Designing a minibinder for an Acidobacteriota carrier domain

The target is a carrier domain-containing protein from Acidobacteriota.

Target sequence: MLDWTMGLDLVEIVMRTEEEFDIEISDPEAEAIKTPGELINFVKTRPEVVRQELKEEEIRNRIWSILEDELGIKREEWTDNSRFIEDMNAG

Starting binder sequence: SLEKVLQGIGLPVPDGVDPDDLVESVSDAELHRRVEAGLDRLLGPGPSEKKLTQVVRFLERAARRSPPRDAATYRRLAAVVEAMRRRAAQ

Predicted structure:
Amino acid sequence: MLDWTMGLDLVEIVMRTEEEFDIEISDPEAEAIKTPGELINFVKTRPEVVRQELKEEEIRNRIWSILEDELGIKREEWTDNSRFIEDMNAG
Amino acid sequence: SLEKVLQGIGLPVPDGVDPDDLVESVSDAELHRRVEAGLDRLLGPGPSEKKLTQVVRFLERAARRSPPRDAATYRRLAAVVEAMRRRAAQ
């Protein structure tokens, strides 16, 4: 798990994603996810999410909403390949 | 890990000491003082209700993923932070 002294934005993004999709994201899995595209791909391949039969666009929209809320940035300011820490000022 | 959480709030765990034993040795009053001081250092003085809510959520998540004894320790820490959050909400 992230150290609570650093990265509260990232911790909250992970926790909101878990709640939104009713999944668990382990600490190693969270550490490996560096971009919105990677987060979307992780979520859409989870058996718990596949069972929900959500379209990928809906998964993307929910994750984009979480990212915009927590990072205070607009969707047009980043791409699936933008890095949370380096490009999106997550901290 | 529980050890890293405790280190961050000013309760460093000496080599060879079980983190759960350390927290159990601390009175509620002392735990409240240390957690408050630690969060003031780490989040800035007088953390907002929003930040304190995020810390509570983090500790509760950690509790759900931990063995029973560590989980009890995380819940005790979360209760202290929740009391801080309630005071900040006034």

All the structures and binding outcomes here come from computation, and none has been measured.

1. We swap the binder's Val55 to Glu and Phe58 to Leu, and the design ranks lower than the start. Both original residues sit in helix 4 and lie against the target's Trp4, with Phe58 also reaching Met1 and Val11. The new design cannot be placed confidently on the target. A carboxylate in this greasy patch may be costly, though we cannot separate that from the loss of the aromatic ring.

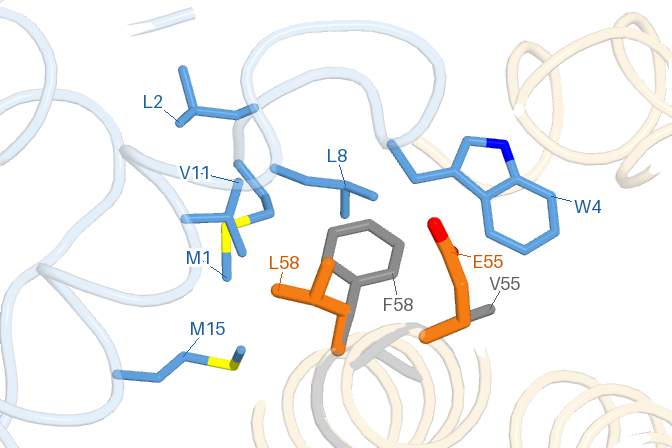
Val55 to Glu and Phe58 to Leu, overlaid on the earlier pose near target Met1, Trp4 and Val11, with old side chains gray, new ones orange and target residues blue. Only one of the repeated predictions is pictured each time, with dashes for its possible hydrogen bonds; a bond that most other predictions lack is treated as absent in the text.

2. Back at the start, we change Val55 to Ile and Arg65 to Ile. The predicted effect is negative. Arg65, in helix 4, forms salt bridges with the target's Glu18 and Glu24 and a hydrogen bond to its Ile25 backbone. An isoleucine side chain can do neither, which may matter more than the extra carbon at position 55. No reliable pose emerges.

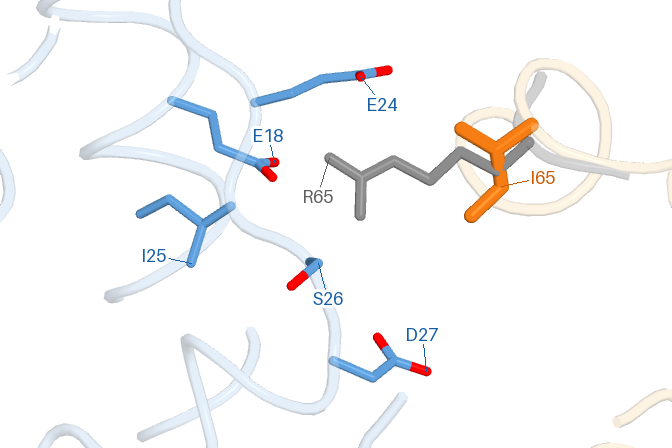
Arg65 to Ile, overlaid on the earlier pose near target Glu18, Glu24 and Ile25.

3. With Lys4 to Pro and Gln54 to Lys, the design is expected to be a stronger binder. Gln54, in helix 4, rested against the target's Glu12. Lysine keeps that contact, lays its chain along the target's Leu8 and forms salt bridges with Asp9 and Glu70. In helix 1, Pro4 only grazes the target's Asp3 and Trp4, where Lys4 had no lasting contact. The new charge pairs seem the likelier explanation, and both swaps carry forward in the best design so far.

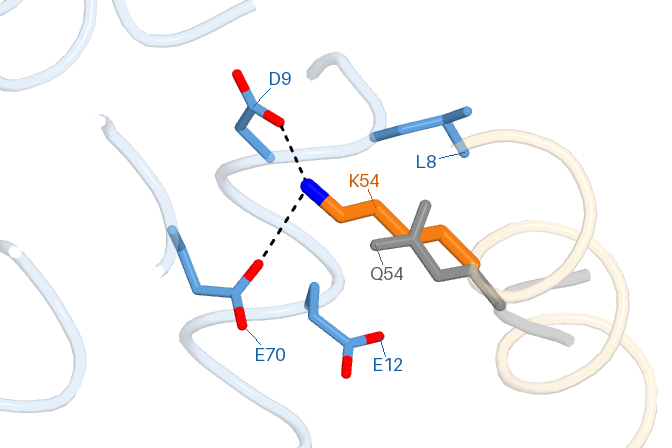
Gln54 to Lys, with target Leu8, Asp9, Glu12 and Glu70.

4. Next come Arg57 to Lys and Arg65 to Lys, and this design ranks far lower than the best design so far. Arg57, in helix 4, pairs with the target's Glu12 and Glu19 and leans on Met15, while Arg65 pairs with Glu18 and Glu24. Lysine preserves the charge, yet the pose becomes uncertain. Its shorter reach and different hydrogen-bonding geometry may be a poor match here.

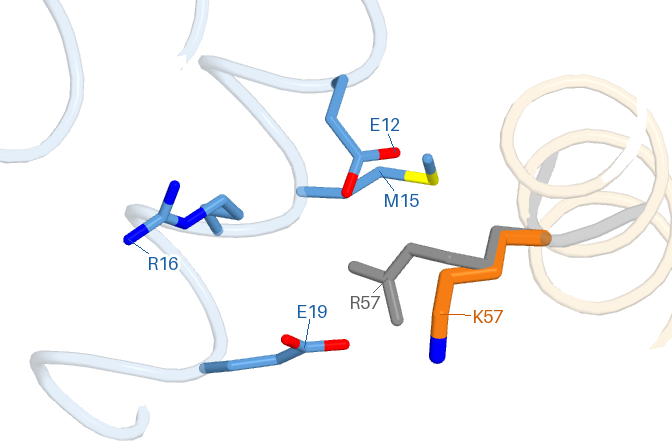
Arg57 to Lys, overlaid on the earlier pose near target Glu12, Met15 and Glu19.

5. For Arg57 to Ser and Arg65 to Pro, the predicted effect is strongly negative. These swaps remove both charges that faced the target's glutamates, and the model finds no convincing placement. Proline also lacks the backbone amide hydrogen that a helix uses, so it could disturb helix 4.

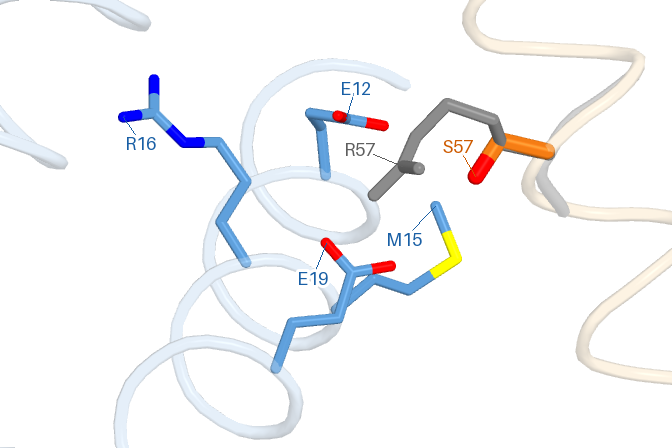
Arg57 to Ser, overlaid on the earlier pose near target Glu12, Met15 and Glu19.

6. Swapping Lys51 to Glu and Phe58 to Thr gives a design expected to be a weaker binder. In the best design so far, Phe58 covers the target's Leu2, Trp4 and Val11, but threonine reaches only Val11. Position 51, also in helix 4, loses its faint touch on the target's Leu8. Reduced hydrophobic coverage is a plausible cause, and an added negative charge near an acidic target may contribute.

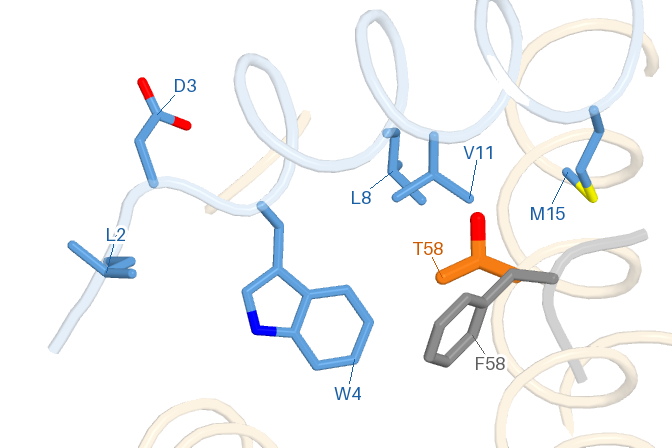
Phe58 to Thr, with target Leu2, Trp4 and Val11.

7. We now try Leu42 to His with Arg57 to Lys, and the design ranks much lower. Leu42, in helix 3, is one of the nonpolar residues around the target's Trp4, and histidine is more polar and differently shaped. With the arginine that paired with target Glu12 and Glu19 also changed, there is no dependable pose, and either swap could be responsible.

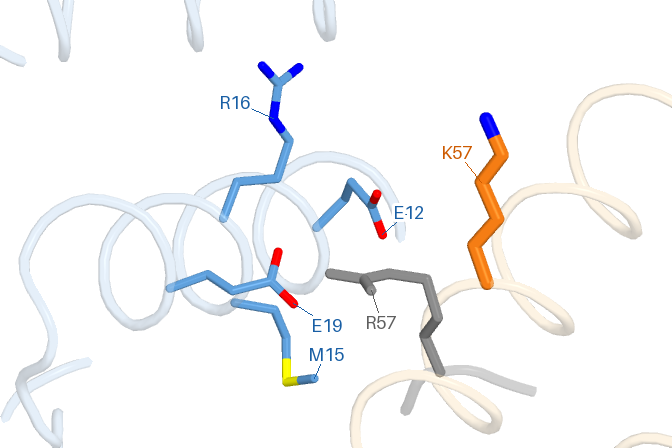
Arg57 to Lys, with target Glu12, Met15, Arg16 and Glu19.

8. Arg61 to Ser together with Arg65 to Ser is expected to make a much weaker binder. Arg61, one helical turn before Arg65, rests on the target's Met15, pairs with Glu18 and Asp27 and hydrogen-bonds to the Ile25 backbone. Two short, neutral serines probably cannot replace the network these arginines share, and the binder's position is left unresolved.

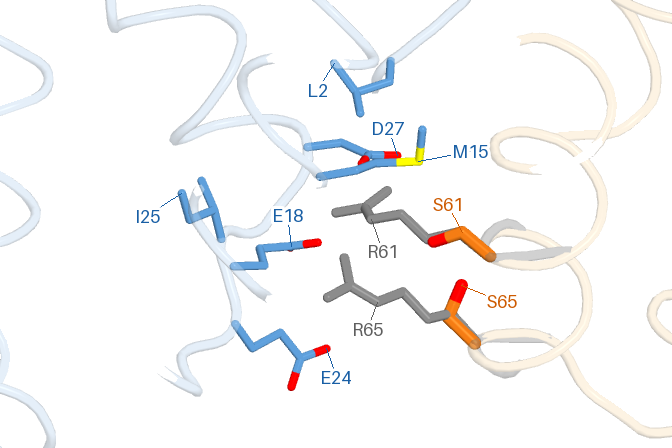
Arg61 to Ser and Arg65 to Ser, overlaid on the earlier pose near target Met15, Glu18, Glu24, Ile25 and Asp27.

9. When we swap Leu42 to Val and Arg61 to Leu, the design ranks far lower. Valine offers less reach toward the target's Trp4. Leucine at 61 could in principle still meet the target's Met15, but cannot form salt bridges with Glu18 or Asp27. The pose is too uncertain to tell us which loss matters more.

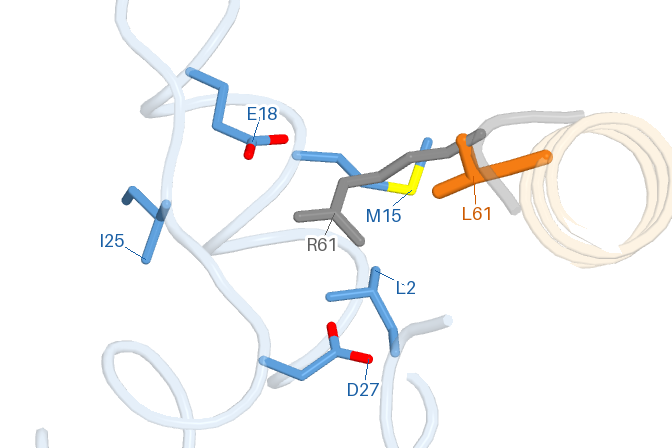
Arg61 to Leu, with target Met15, Glu18, Ile25 and Asp27.

10. Val5 to Thr and Leu42 to Ile leave the ranking about the same. Both positions stay against the target's Trp4, and Thr5, in helix 1, adds a hydrogen bond to it. The binder's Lys51 also settles against the target's Leu8. These extra contacts bring no clear predicted gain, so neither swap is kept.

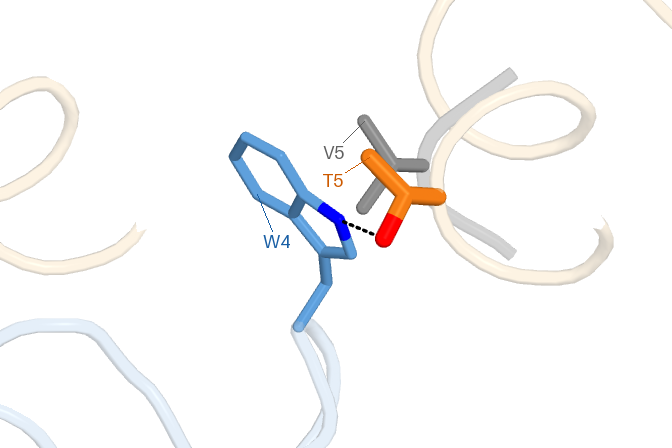
Val5 to Thr, with target Trp4.

11. The predicted effect of Pro4 to Ala with Arg57 to Lys is strongly negative. Pro4 only brushed the target's Asp3 and Trp4, whereas Arg57 made salt bridges to Glu12 and Glu19. As in designs 4 and 7, lysine at 57 comes with an unresolved pose. That recurrence casts suspicion on the lysine, although it is never tested alone.

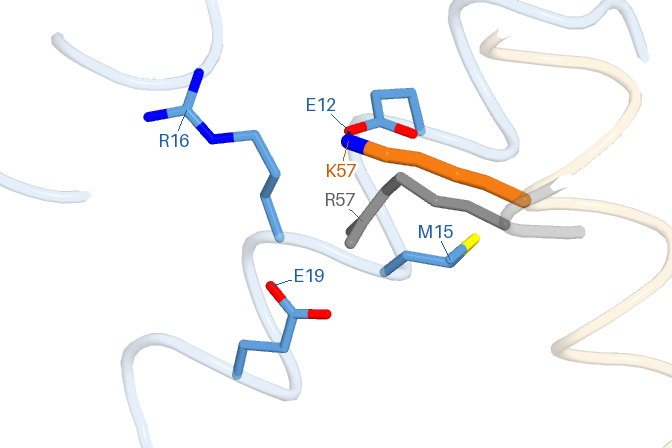
Arg57 to Lys, with target Glu12, Met15, Arg16 and Glu19.

12. With Phe58 to Ile and Arg65 to Leu, the design ranks lower. One swap replaces the ring lying on the target's Leu2, Trp4 and Val11, and the other removes the charge that paired with Glu18 and Glu24. There is no trustworthy pose to inspect. Since other replacements of Arg65 have also accompanied lower rankings, this says little about isoleucine at 58 itself.

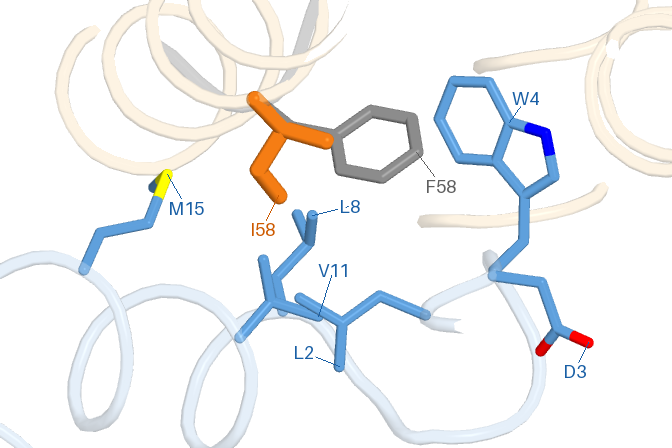
Phe58 to Ile, overlaid on the earlier pose near target Leu2, Trp4 and Val11.

13. Arg57 to Asn with Phe58 to Ile is expected to give a stronger binder. The pose shifts, and Ile58 now nestles among the target's Trp4, Leu8, Val11 and Met15. Asn57 hydrogen-bonds to target Glu12 in place of the old salt bridges, and Lys54 gains a salt bridge to that same glutamate. The binder's Leu39 leaves target Trp4, and Arg61 gives up its pairing with Glu18. The two smaller side chains may let helix 4 seat differently, so Arg57 is dispensable in this combination. This becomes the best design so far.

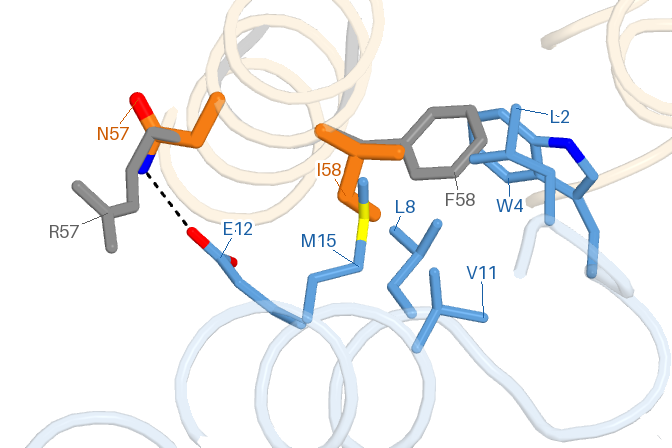
Arg57 to Asn and Phe58 to Ile, with the two binders overlaid beside target Trp4, Leu8, Val11, Glu12 and Met15.

14. From there we swap Gln7 to Lys and Leu42 to Ile, and the predicted effect is negative. Position 7, in helix 1, makes no lasting contact with either side chain. Ile42 loses the hold that leucine had on the target's Trp4, and Ile58 slips off the target's Leu8. Isoleucine at 42 was tolerated in design 10, so the shifted pose may be less forgiving.

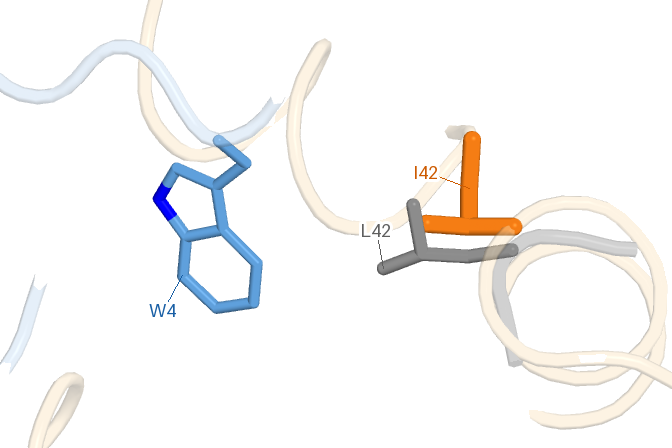
Leu42 to Ile, with target Trp4.

15. Leu42 to Ile and Leu43 to Ile, neighbors in helix 3, produce a design that ranks lower. Position 42 still meets the target's Trp4 and position 43 still meets its Leu8, so the contacts do not explain the result. One possibility is that isoleucine, which branches close to the backbone, suits this helix less well.

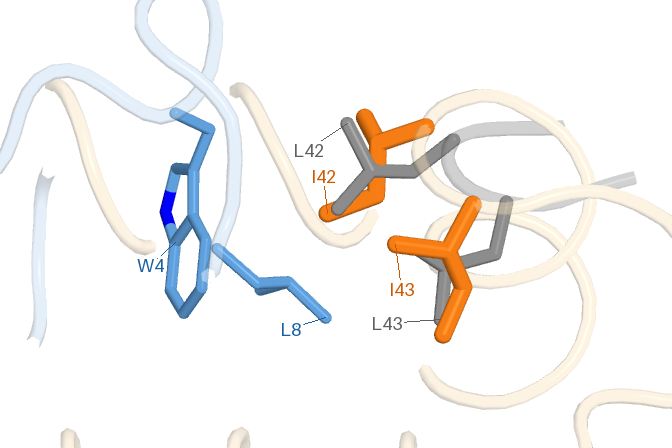
Leu42 to Ile and Leu43 to Ile, with target Trp4 and Leu8.

16. After Val55 to Ile and Arg65 to Asn, we expect a much weaker binder. Ile55 keeps valine's contacts with the target's Trp4 and Leu8. In the shifted pose Arg65 lay on target Met15 and paired with Glu18 and Glu19, and asparagine keeps none of this. Arg61 also loses its contacts with target Glu12 and Glu19, and Ile58 leaves Leu8. The loss of the long, charged side chain looks like the larger problem.

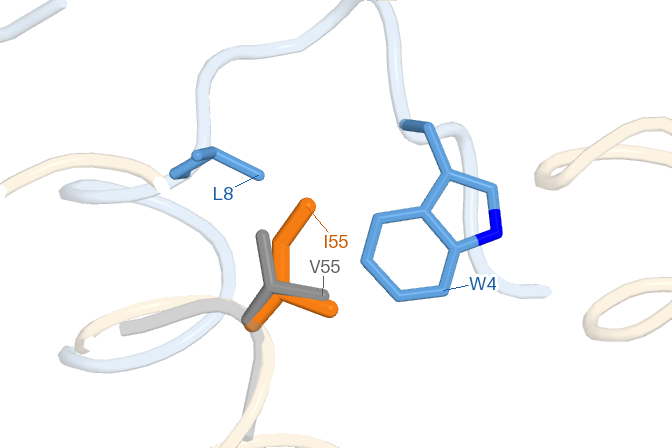
Val55 to Ile, with target Trp4 and Leu8.

17. We swap Ala62 to Pro and Arg64 to Lys, and the design ranks far lower. Pro62 presses on the target's Met15, which alanine only grazed, and position 64 stays in faint contact with Glu19. But Arg65 loses target Met15 and its salt bridge to Glu18, while Arg61 no longer lies against Glu19. Proline may distort helix 4 and misalign the arginines on either side.

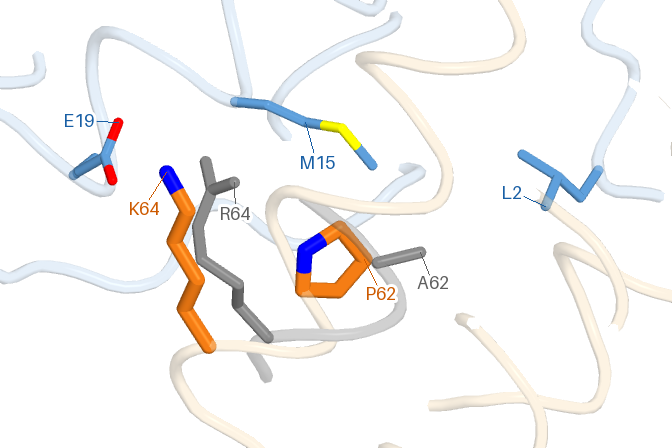
Ala62 to Pro and Arg64 to Lys, with target Leu2, Met15 and Glu19.

18. For Lys54 to Glu and Ala62 to His, the predicted effect is strongly negative. Lys54 pairs with the target's Asp9, Glu12 and Glu70, so a glutamate would face repulsion there. Histidine also adds bulk near the target's Leu2 and Met15. The charge reversal is a likely cause, but without a reliable pose we cannot exclude crowding.

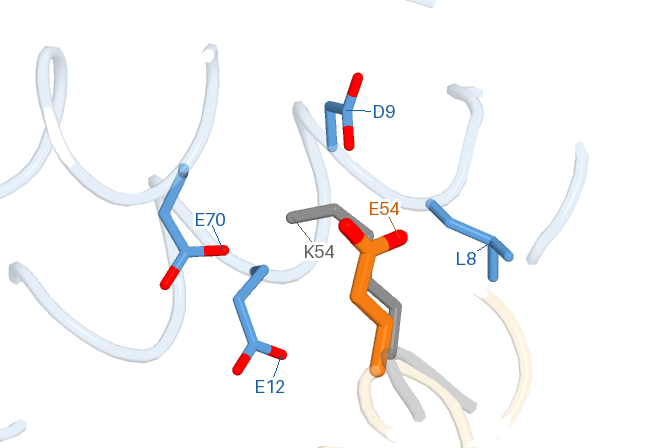
Lys54 to Glu, with target Leu8, Asp9, Glu12 and Glu70.

19. With Gly8 to Leu and Val13 to Glu, the design ranks higher. In helix 1, glycine hardly reached the target's Trp4, and leucine now fits against it. The binder's Pro4 gains a backbone hydrogen bond to that tryptophan, and Pro4 and Ile58 pick up the target's Leu2 as Val5 lets it go. Position 13, in a loop, has no lasting contact before or after. Fuller enclosure of the tryptophan probably helps, though the swaps are not tested separately, and both are kept.

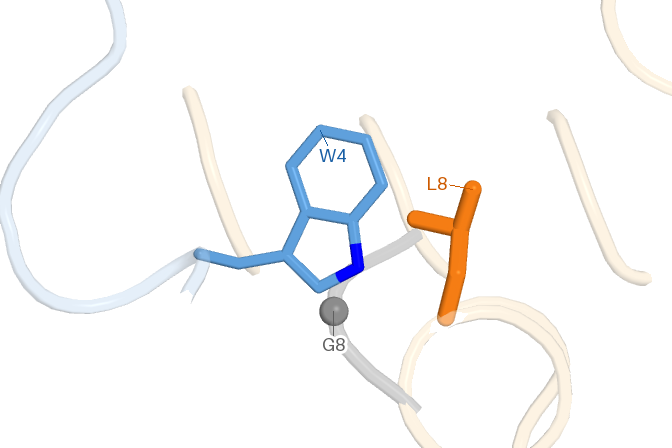
Gly8 to Leu, with target Trp4.

Design 19 is the best overall and is expected to be a much stronger binder than the start, with a confidently modelled interface. It carries Lys4 to Pro, Gly8 to Leu, Val13 to Glu, Gln54 to Lys, Arg57 to Asn and Phe58 to Ile.

Final binder sequence: SLEPVLQLIGLPEPDGVDPDDLVESVSDAELHRRVEAGLDRLLGPGPSEKKLTKVVNILERAARRSPPRDAATYRRLAAVVEAMRRRAAQ

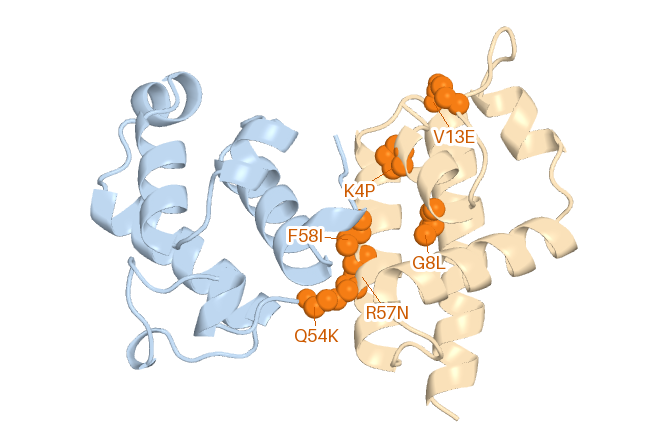
The final complex, with the target pale blue, the binder pale orange and side chains that differ from the start as orange spheres.

So what does this target want? The predictions favor a hydrophobic cradle for its Trp4, built from the binder's Leu8, Leu42, Val55, Ile58 and Leu59, with Pro4 adding a backbone hydrogen bond. Binder Leu43 helps cover the target's Leu8. Ile58 spans the target's Leu2, Trp4, Leu8 and Val11, and is favored in combination with Asn57.

Beside that patch, they favor long, positively charged side chains along helix 4. Lys54 serves the target's Asp9, Glu12 and Glu70, while Arg61 and Arg65 lie across Met15 and between them pair with Glu18 and Glu19, even though Arg61 sits close to the target's like-charged Arg16.

Because the swaps come in pairs, the cautions are inferences. The predictions argue against replacing Arg61 or Arg65, using lysine at 57, putting glutamate at 54 or 55, placing a small polar residue at 58, trading away the helix 3 leucines or introducing proline into helix 4.